# Editing an antibody Fv against a Trm112 family protein

The target was a Trm112 family protein from Gammaproteobacteria.

Target sequence (residues cited without a prefix): MDPRLLEILCCPITRRPLQELKSEVLDRVNKAIASGKVRNHGGAEIHESLAGALVTTDGDLVYPVRDGVPVLLEEECIHWAAFND

Starting Fv (heavy chain H: and light chain L:, each numbered sequentially): VH: QVQLQESGPGLVAPSQSLSITCTVSGFSLTDYRVNWVRQPPGKGLEWLGMIGSDRKNYYNSALKSRLSISKDNSKSQVFLKMNSLHTDDTARYYCARVDYFGLAYWGQGTTVTVSS VL: DIVLTQSPASLSASVGETVTITCRASGNIEWTLAWYQQKQGKSPQLLVYYADILDDGVPSRFSGSGSGTQYSLKINSLQPDDFGSYYCQHTNSSSGTFGGGTKLEIK

Predicted structure:
């Protein structure tokens, strides 16, 4: 993703900065998706693996990137830091 | 340069309150969670609690009635308060920043001795 | 509340040996586990997060594994610098509970 785009993007819920999710962590998110345990904020089950994602700097909220486009909608995020709460 | 530094009273009498300040630099407290951890002499690490970037607080359930964590984002400071001290509260107290789901940056810690 | 039970509490080993330290959780924590090294008189240092992801700069002779309630840290080909204490921690947005620690001594 273009780093200059990341500088202007923010989380629609918290307004915190976003960064690209590290590939190793994305693999963990995708493993969780494959287990059937992941729902987004809007309550929808997530069935397809993510090709990429953005995350808040504190690691809490994950937003999918689809076809190179960040999906910055409140209902689409995953509450990743709270996943095993 | 991410840094955290604890500052505390050194010696405190039993039944009194402990106040420790964690001063941070190189990052904004609005963007990261900060944890408090202590270590009694010769013993293991004990998690005390954390304050989130959104000011939500979580505490070790065994200590919750005596603990308070707060922060001042503009001063880059996180505060730990513990009431009703016992000699068992003698420990080195650390603050640490969460990087992903691990405590990647730690202060040096400050030693607090609870003694008459 | 999740309780982490670490074993062994202490371990003696020689340079060049391979050691394994275990951490058992009282309930399913599904990879939300970190490992720390603490050398005498120093602050803890993160080694592994998410059970098996090495922190930047950690030598590849360290590896984490496990799922559910059972987790391990493996150290291949021990070096003199590896002796110290090791802690597991359950980490999520609301908790940070540590295991009791394992002291690794040179022999």
């Amino acid at each position: 993703m273009d780093p200059r785009l990341l500088e202007i993007l923010c989380c629609p819920i918290t307004r915190r900065p976003l960064q690209e999710l590290k590939s190793e962590v994305l693999d963990r998110v995708n493993k969780a998706i494959a287990s059937g345990k992941v729902r987004n904020h809007g309550g929808a089950e997530i069935h397809e693996s993510l090709a990429g994602a953005l995350v808040t700097t504190d690691g809490d909220l994950v937003y999918p990137v689809r076809d190179g486009v960040p999906v910055l909608l409140e209902e689409e995020c995953i509450h990743w830091a709270a996943f095993n709460d | 340069q991410v840094q955290l530094q604890e500052s505390g009273p050194g010696l405190v009498a039993p039944s009194q309150s402990l106040s420790i300040t964690c001063t941070v630099s190189g990052f904004s407290l609005t963007d990261y969670r900060v944890n408090w951890v202590r270590q009694p002499p010769g013993k293991g690490l004990e998690w005390l609690g954390m304050i989130g970037s959104d000011r939500k607080n979580y505490y070790n359930s065994a200590l919750k009635s005596r603990l308070s964590i707060s922060k001042d984002n503009s001063k880059s400071q996180v505060f730990l308060k513990m009431n009703s001290l016992h000699t068992d509260d003698t420990a080195r107290y650390y603050c640490a920043r969460v990087d992903y789901f691990g405590l990647a940056y730690w202060g040096q810690g400050t030693t607090v001795t609870v003694s008459s | 509340d999740i309780v982490l039970t670490q074993s062994p509490a202490s371990l003696s080993a020689s340079v060049g040996e391979t050691v394994t330290i275990t951490c058992r959780a009282s309930g399913n924590i599904e990879w939300t586990l970190a490992w720390y090294q603490q050398k005498q008189g120093k602050s803890p240092q993160l080694l592994v997060y998410y059970a098996d992801i090495l922190d930047d700069g950690v030598p590849s002779r360290f590896s984490g594994s496990g799922s559910g309630t059972q987790y391990s840290l493996k150290i291949n080909s021990l070096q003199p610098d590896d002796f110290g204490s090791y802690y597991c921690q359950h980490t999520n947005s609301s908790s940070g509970t540590f295991g009791g620690g394992t002291k690794l001594e040179i022999k």

All structures and binding effects here were computed, not measured, and may be mistaken.

## Mutant 1

According to the prediction, H:Phe101 to Tyr, L:Thr32 to Ser, L:Tyr49 to Val and L:Tyr50 to Asn made the binder far worse at holding the target. No reliable complex emerged. In the starting design, L:Tyr50 of CDR-L2 lay against Val25 and hydrogen-bonded to Trp80 and, through backbone, Arg28. Losing its ring may have mattered, but no edit was isolated. The starting design remained the template, the best design so far.

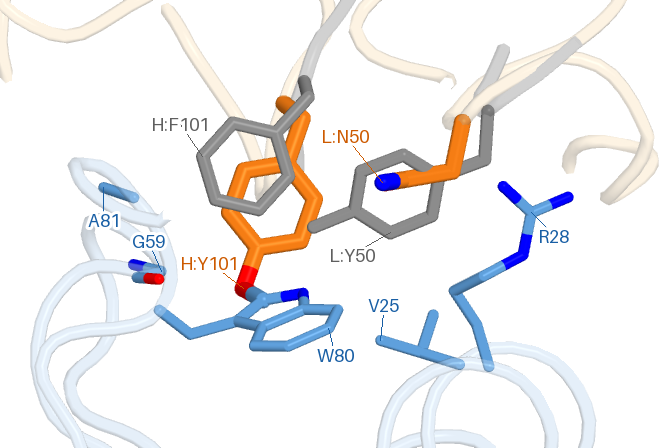
H:Phe101 to Tyr and L:Tyr50 to Asn near Val25, Arg28 and Trp80, with old side chains gray, new ones orange and target residues blue. Only one of the repeated predictions is pictured each time, with dashes for its possible hydrogen bonds; some don't hold up in repeat predictions, and the text doesn't count them.

## Mutant 2

The mutant combining H:Thr30 to Trp, L:Trp31 to Gln, L:Tyr50 to Asp and L:Asp56 to Gln was predicted to be strongly affinity-reducing. Its placement was uncertain. The edits removed L:Tyr50, the CDR-L1 tryptophan resting against Arg28, Trp80 and Phe83, and the L:Asp56 salt bridge to Lys22. Smaller polar residues probably covered the largely hydrophobic patch poorly.

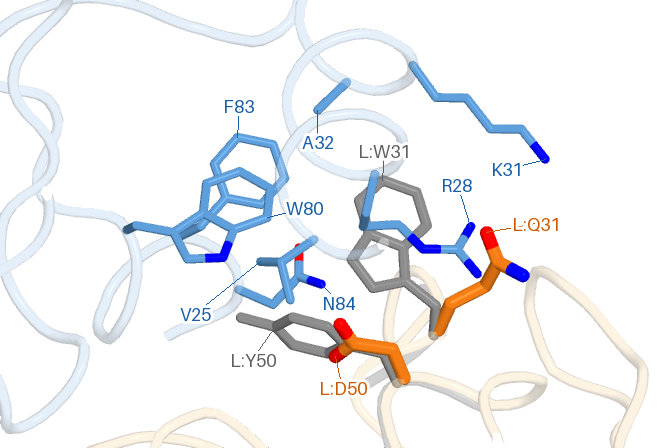
L:Tyr50 to Asp and L:Trp31 to Gln, overlaid on the template's pose near Arg28, Trp80 and Phe83.

## Mutant 3

For L:Ile29 to Arg, the computation gave weaker binding, with no dependable pose. This CDR-L1 residue had reached Asn84 through a backbone hydrogen bond. Isoleucine here often points inward and supports the loop, a job a charged side chain would probably do badly.

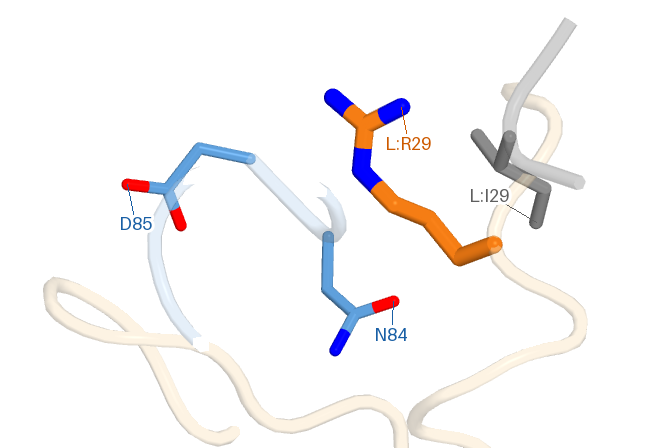
L:Ile29 to Arg near Asn84 and Asp85.

## Mutant 4

With H:Arg33 to Lys installed, the Fv was expected to be a superior binder. In CDR-H1, arginine had hydrogen-bonded to the backbone of Asp58. Lysine lay along Asp58 and formed a salt bridge with Asp60, apparently placing the same charge better against this acidic loop. This mutant became the template.

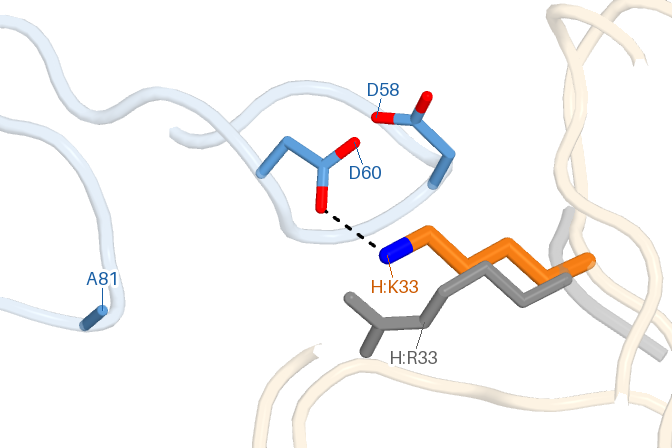
H:Arg33 to Lys beside Asp58 and Asp60.

## Mutant 5

Together, H:Asp31 to Glu, H:Ser53 to Ala, L:Tyr50 to Phe and L:Ile53 to Pro left the binder far worse at holding the target in the prediction. It docked differently. H:Glu31 paired with Lys22 instead of meeting Pro17, Thr57 and Asp58, and H:Ala53 lacked serine's hydrogen bonds to Arg16 and Asp58. L:Phe50 moved to Ala32, Lys37, Val38 and Phe83, while position L:53 left Glu24 and Val25 for Lys31. The new contacts evidently did not compensate.

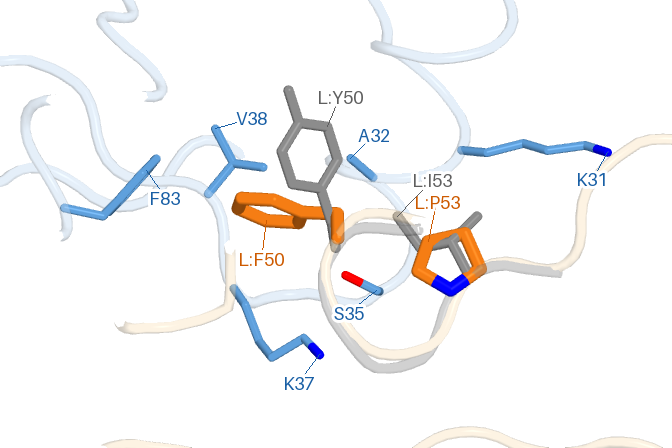
L:Tyr50 to Phe and L:Ile53 to Pro near Lys31, Lys37 and Phe83, with the template overlaid on the new pose.

## Mutant 6

H:Tyr32 to Leu, H:Ser53 to Asp, L:Tyr49 to His and L:Tyr50 to Phe were jointly classed as strongly affinity-reducing in the model, which found no convincing arrangement. H:Tyr32 had rested against Thr57. An aspartate at H:53 might have repelled Asp58, though the accompanying edits obscured the cause.

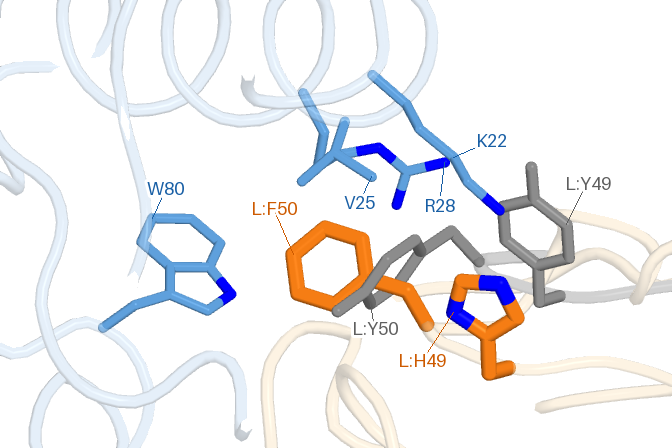
L:Tyr50 to Phe and L:Tyr49 to His near Lys22, Val25, Arg28 and Trp80.

## Mutant 7

Much weaker binding was computed for H:Ser53 to Gln. In CDR-H2, serine had hydrogen-bonded to both Arg16 and Asp58. Glutamine touched both but bonded only to Asp58. A short hydroxyl side chain seemed best suited to bridging the oppositely charged pair.

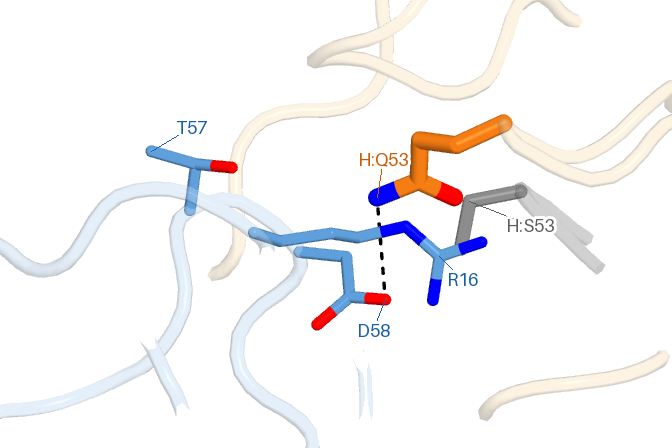
H:Ser53 to Gln near Arg16, Thr57 and Asp58.

## Mutant 8

With H:Asp31 to Leu in CDR-H1, the Fv was predicted to be a far inferior binder. Leucine kept the Pro17 contact and the backbone hydrogen bond to Thr57, and also touched Arg16, but the main-chain pairing with Asp58 disappeared. Aspartate may have suited the positive Arg16 nearby better than a hydrophobic side chain did.

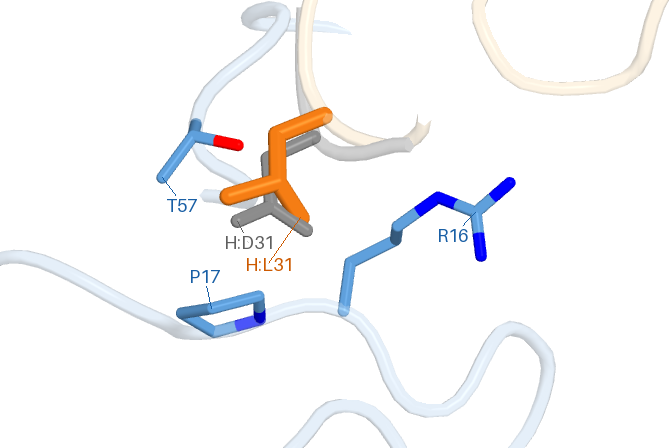
H:Asp31 to Leu near Arg16, Pro17 and Thr57.

## Mutant 9

According to the prediction, L:Thr32 to Arg greatly worsened the binder's hold. Threonine in CDR-L1 had sat against Asn84, whereas arginine only grazed Ala81 and Ala82. The pose shifted, and H:Lys33 no longer lay along Asp58. The long side chain probably did not fit beside the target's C-terminus.

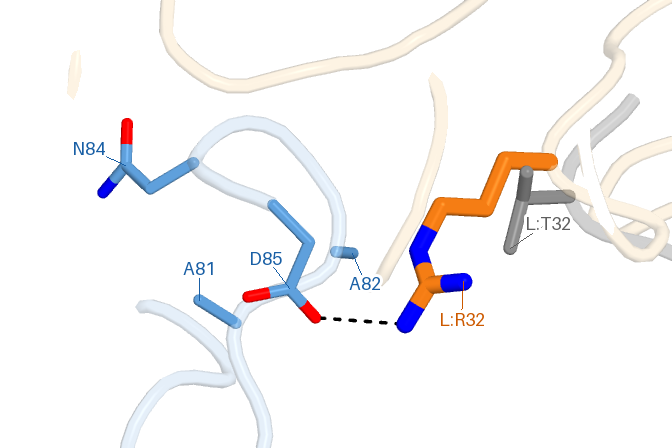
L:Thr32 to Arg near Ala81, Ala82 and Asn84.

## Mutant 10

The mutant L:Gly96 to Ala was classified as affinity-enhancing in the prediction. Neither residue made lasting contact from this CDR-L3 position. Elsewhere, L:Thr32 and the backbone of L:Ile29 gained hydrogen bonds to Asn84, and L:Ser93 settled against Ala81. Alanine restricts a backbone more than glycine and may have steadied the loops. The edit joined the template.

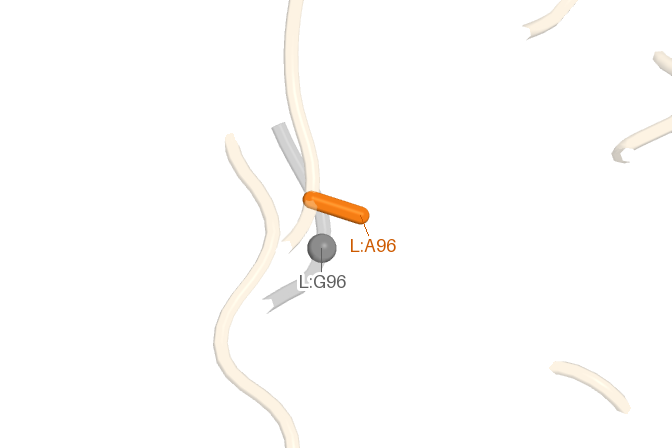
L:Gly96 to Ala, with no target residue close enough to draw.

## Mutant 11

For H:Lys33 to Arg, H:Ala104 to Gly, L:Thr32 to Glu and L:Asn92 to Tyr, computed binding was far weaker. The complex could not be placed with confidence. The set reversed the helpful lysine edit and lengthened the side chain facing Asn84, both plausible costs. The other two positions had made little or no contact.

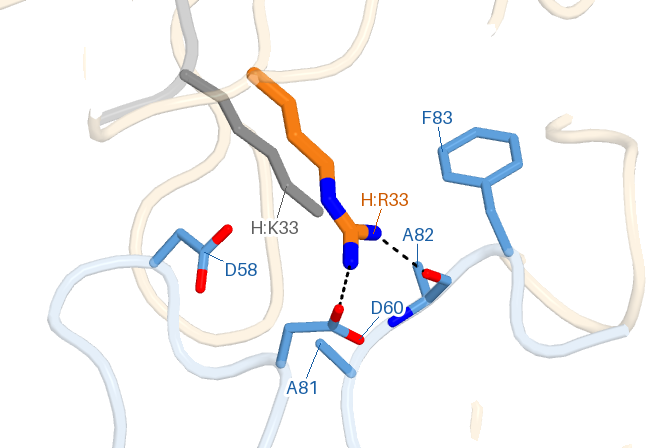
H:Lys33 to Arg near Asp58 and Asp60.

## Mutant 12

Carrying H:Arg55 to Gly, H:Phe101 to Tyr, H:Leu103 to Met and L:Thr32 to Asp, the Fv was expected to prove a superior binder. L:Asp32, close to threonine in size, kept the contact and hydrogen bond with Asn84. Position H:101 still only brushed Lys22, and H:55 and H:103 had no steady partner.

H:Ser53 gained packing against Asp58 and L:Tyr50 against Trp80, while L:Trp31 left Trp80 and Phe83, and L:Ser93 lost its main-chain bond to Ala81. These exchanges did not clearly explain the gain or credit any one edit. All four entered the template.

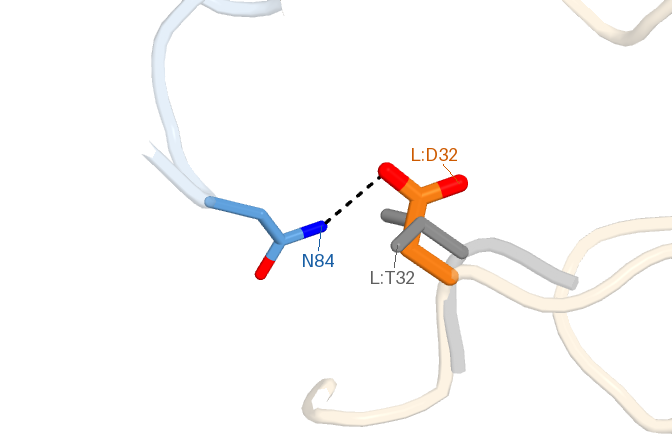
L:Thr32 to Asp beside Asn84.

## Mutant 13

The prediction had L:Tyr50 to Ile making the binder worse at holding the target. Isoleucine still nestled against Val25, Arg28 and Trp80, but the hydrogen bonds to the latter two vanished. H:Tyr100 gained contact with Trp80, while L:Ser93 lost Ala82 and Asp85. Hydrophobic bulk alone seemed unable to replace a ring bearing a hydroxyl.

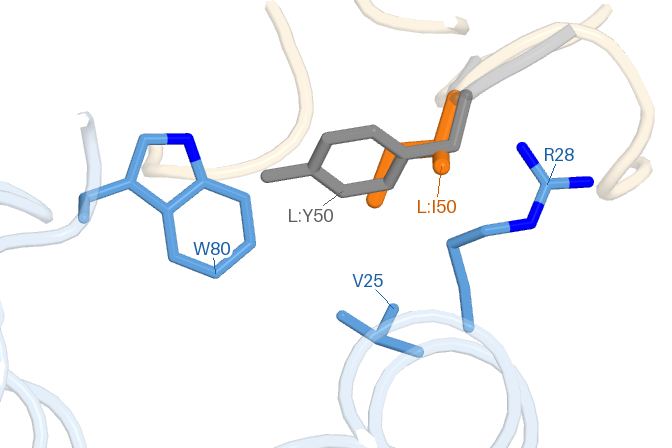
L:Tyr50 to Ile among Val25, Arg28 and Trp80.

## Mutant 14

H:Thr30 to Ala was classed as roughly affinity-neutral in the model. The backbone hydrogen bond from this CDR-H1 position to Arg16 faded to a glancing contact, suggesting it had contributed little. The template kept threonine.

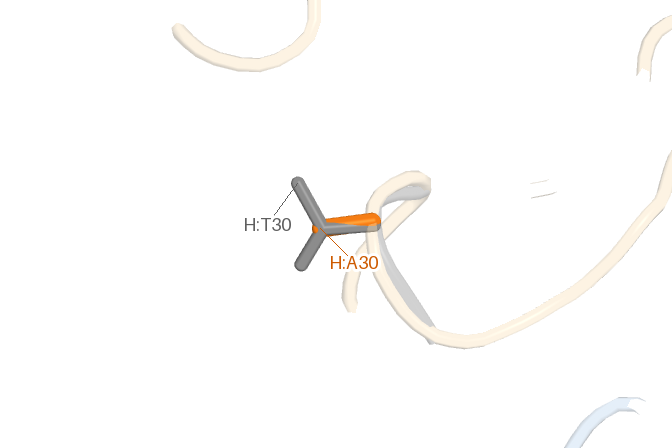
H:Thr30 to Ala, with no target residue near enough to show.

## Mutant 15

The computed result for L:Tyr49 to Gln was much weaker binding. This framework tyrosine had only skimmed Lys22 and Val25, and glutamine made no lasting contact. H:Tyr100 exchanged its packing against Gln19 for Lys22. The ring may have supported CDR-H3, since its direct contacts hardly explained so large a loss.

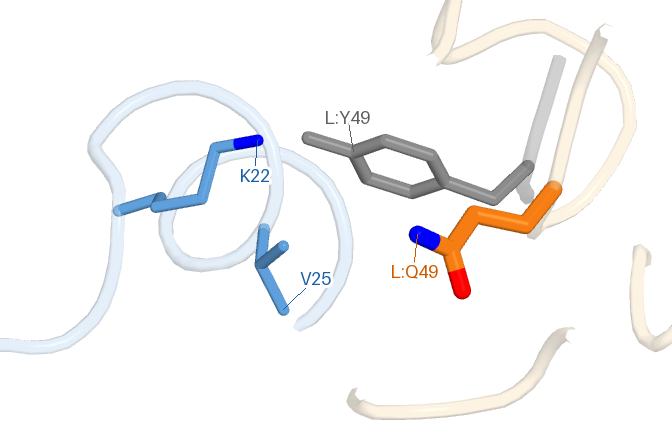
L:Tyr49 to Gln near Lys22 and Val25.

## Mutant 16

With H:Asp31 to Met, H:Tyr100 to Leu, L:Glu30 to Pro and L:Asp52 to Ser installed, the Fv was modelled as a far inferior binder. H:Met31 preserved aspartate's contacts. In CDR-H3, H:Tyr100 had spanned Gln19, Leu21, Val25 and Val55 and hydrogen-bonded to the Lys22 backbone. Leucine kept only Val55, turning to Gly59 and Trp80. The L:Glu30 salt bridge to Lys37 vanished, and that of L:Asp52 to Arg28 became a hydrogen bond. Any of these losses could have contributed.

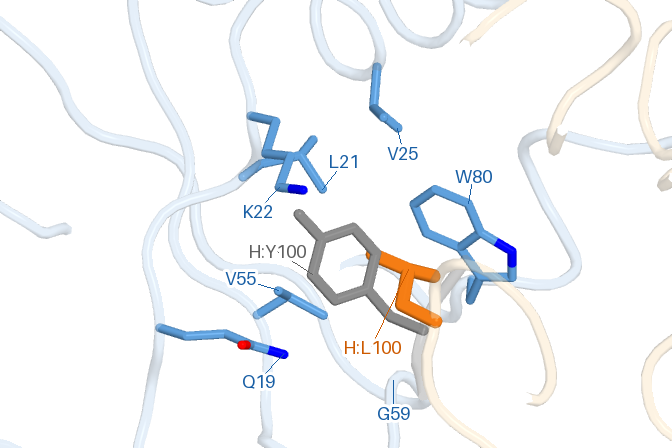
H:Tyr100 to Leu near Gln19, Leu21, Val25, Val55 and Trp80.

## Mutant 17

According to the prediction, H:Asp54 to Asn left the binder with a far poorer hold. Both residues made only marginal contact with Arg16 from CDR-H2. H:Trp47 and H:Met50 newly met Phe83, and H:Lys56 met Asp85, while L:Tyr50 lost packing against Trp80, L:Ile53 against Val25 and L:Ser93 against Ala82. The negative charge may have helped orient the Fv by attracting Arg16, though the local contacts did not show this.

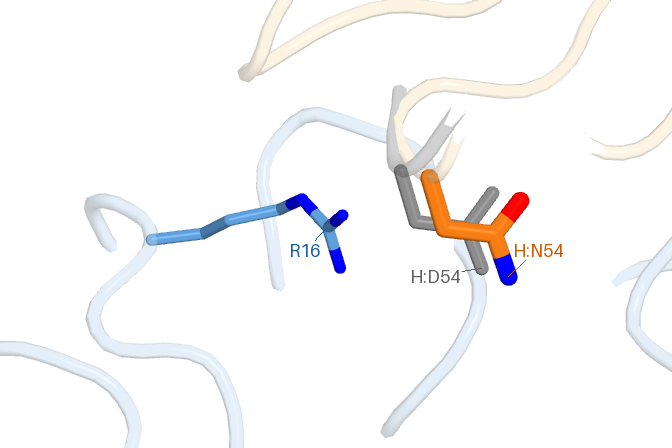
H:Asp54 to Asn near Arg16.

## The final design and what the target wants

Mutant 12 was the best design, predicted to bind far better than the starting Fv through a confidently modelled interface. It carried H:Arg33 to Lys, H:Arg55 to Gly, H:Phe101 to Tyr, H:Leu103 to Met, L:Thr32 to Asp and L:Gly96 to Ala.

Final sequence: VH: QVQLQESGPGLVAPSQSLSITCTVSGFSLTDYKVNWVRQPPGKGLEWLGMIGSDGKNYYNSALKSRLSISKDNSKSQVFLKMNSLHTDDTARYYCARVDYYGMAYWGQGTTVTVSS VL: DIVLTQSPASLSASVGETVTITCRASGNIEWDLAWYQQKQGKSPQLLVYYADILDDGVPSRFSGSGSGTQYSLKINSLQPDDFGSYYCQHTNSSSATFGGGTKLEIK

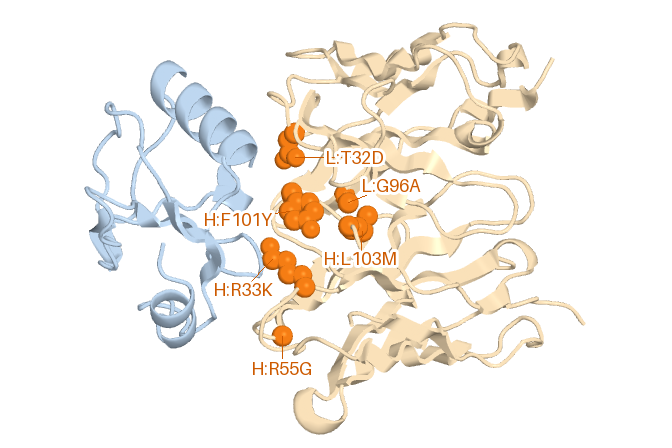
The final complex, with the target pale blue, the binder pale orange and side chains differing from the start as orange spheres.

Around Arg16 and the acidic Asp58 loop, the predictions favored lysine at H:33, a small hydroxyl at H:53 and aspartates at H:31 and H:54. Around Val25 and Trp80, they favored tyrosine at L:50, with L:Tyr49 alongside. H:Tyr100, L:Trp31 and the acidic L:Glu30, L:Asp52 and L:Asp56, paired with Lys37, Arg28 and Lys22, also carried the interface, but were never edited alone. Near Asn84, the predictions favored threonine or aspartate at L:32, with L:Ile29 and L:Ala96 as likely loop supports.

They disfavored long side chains at H:53 and L:32, arginine at L:29, replacement of the light-chain tyrosines at 49 and 50, and loss of negative charge near Arg16, even where direct contact looked faint.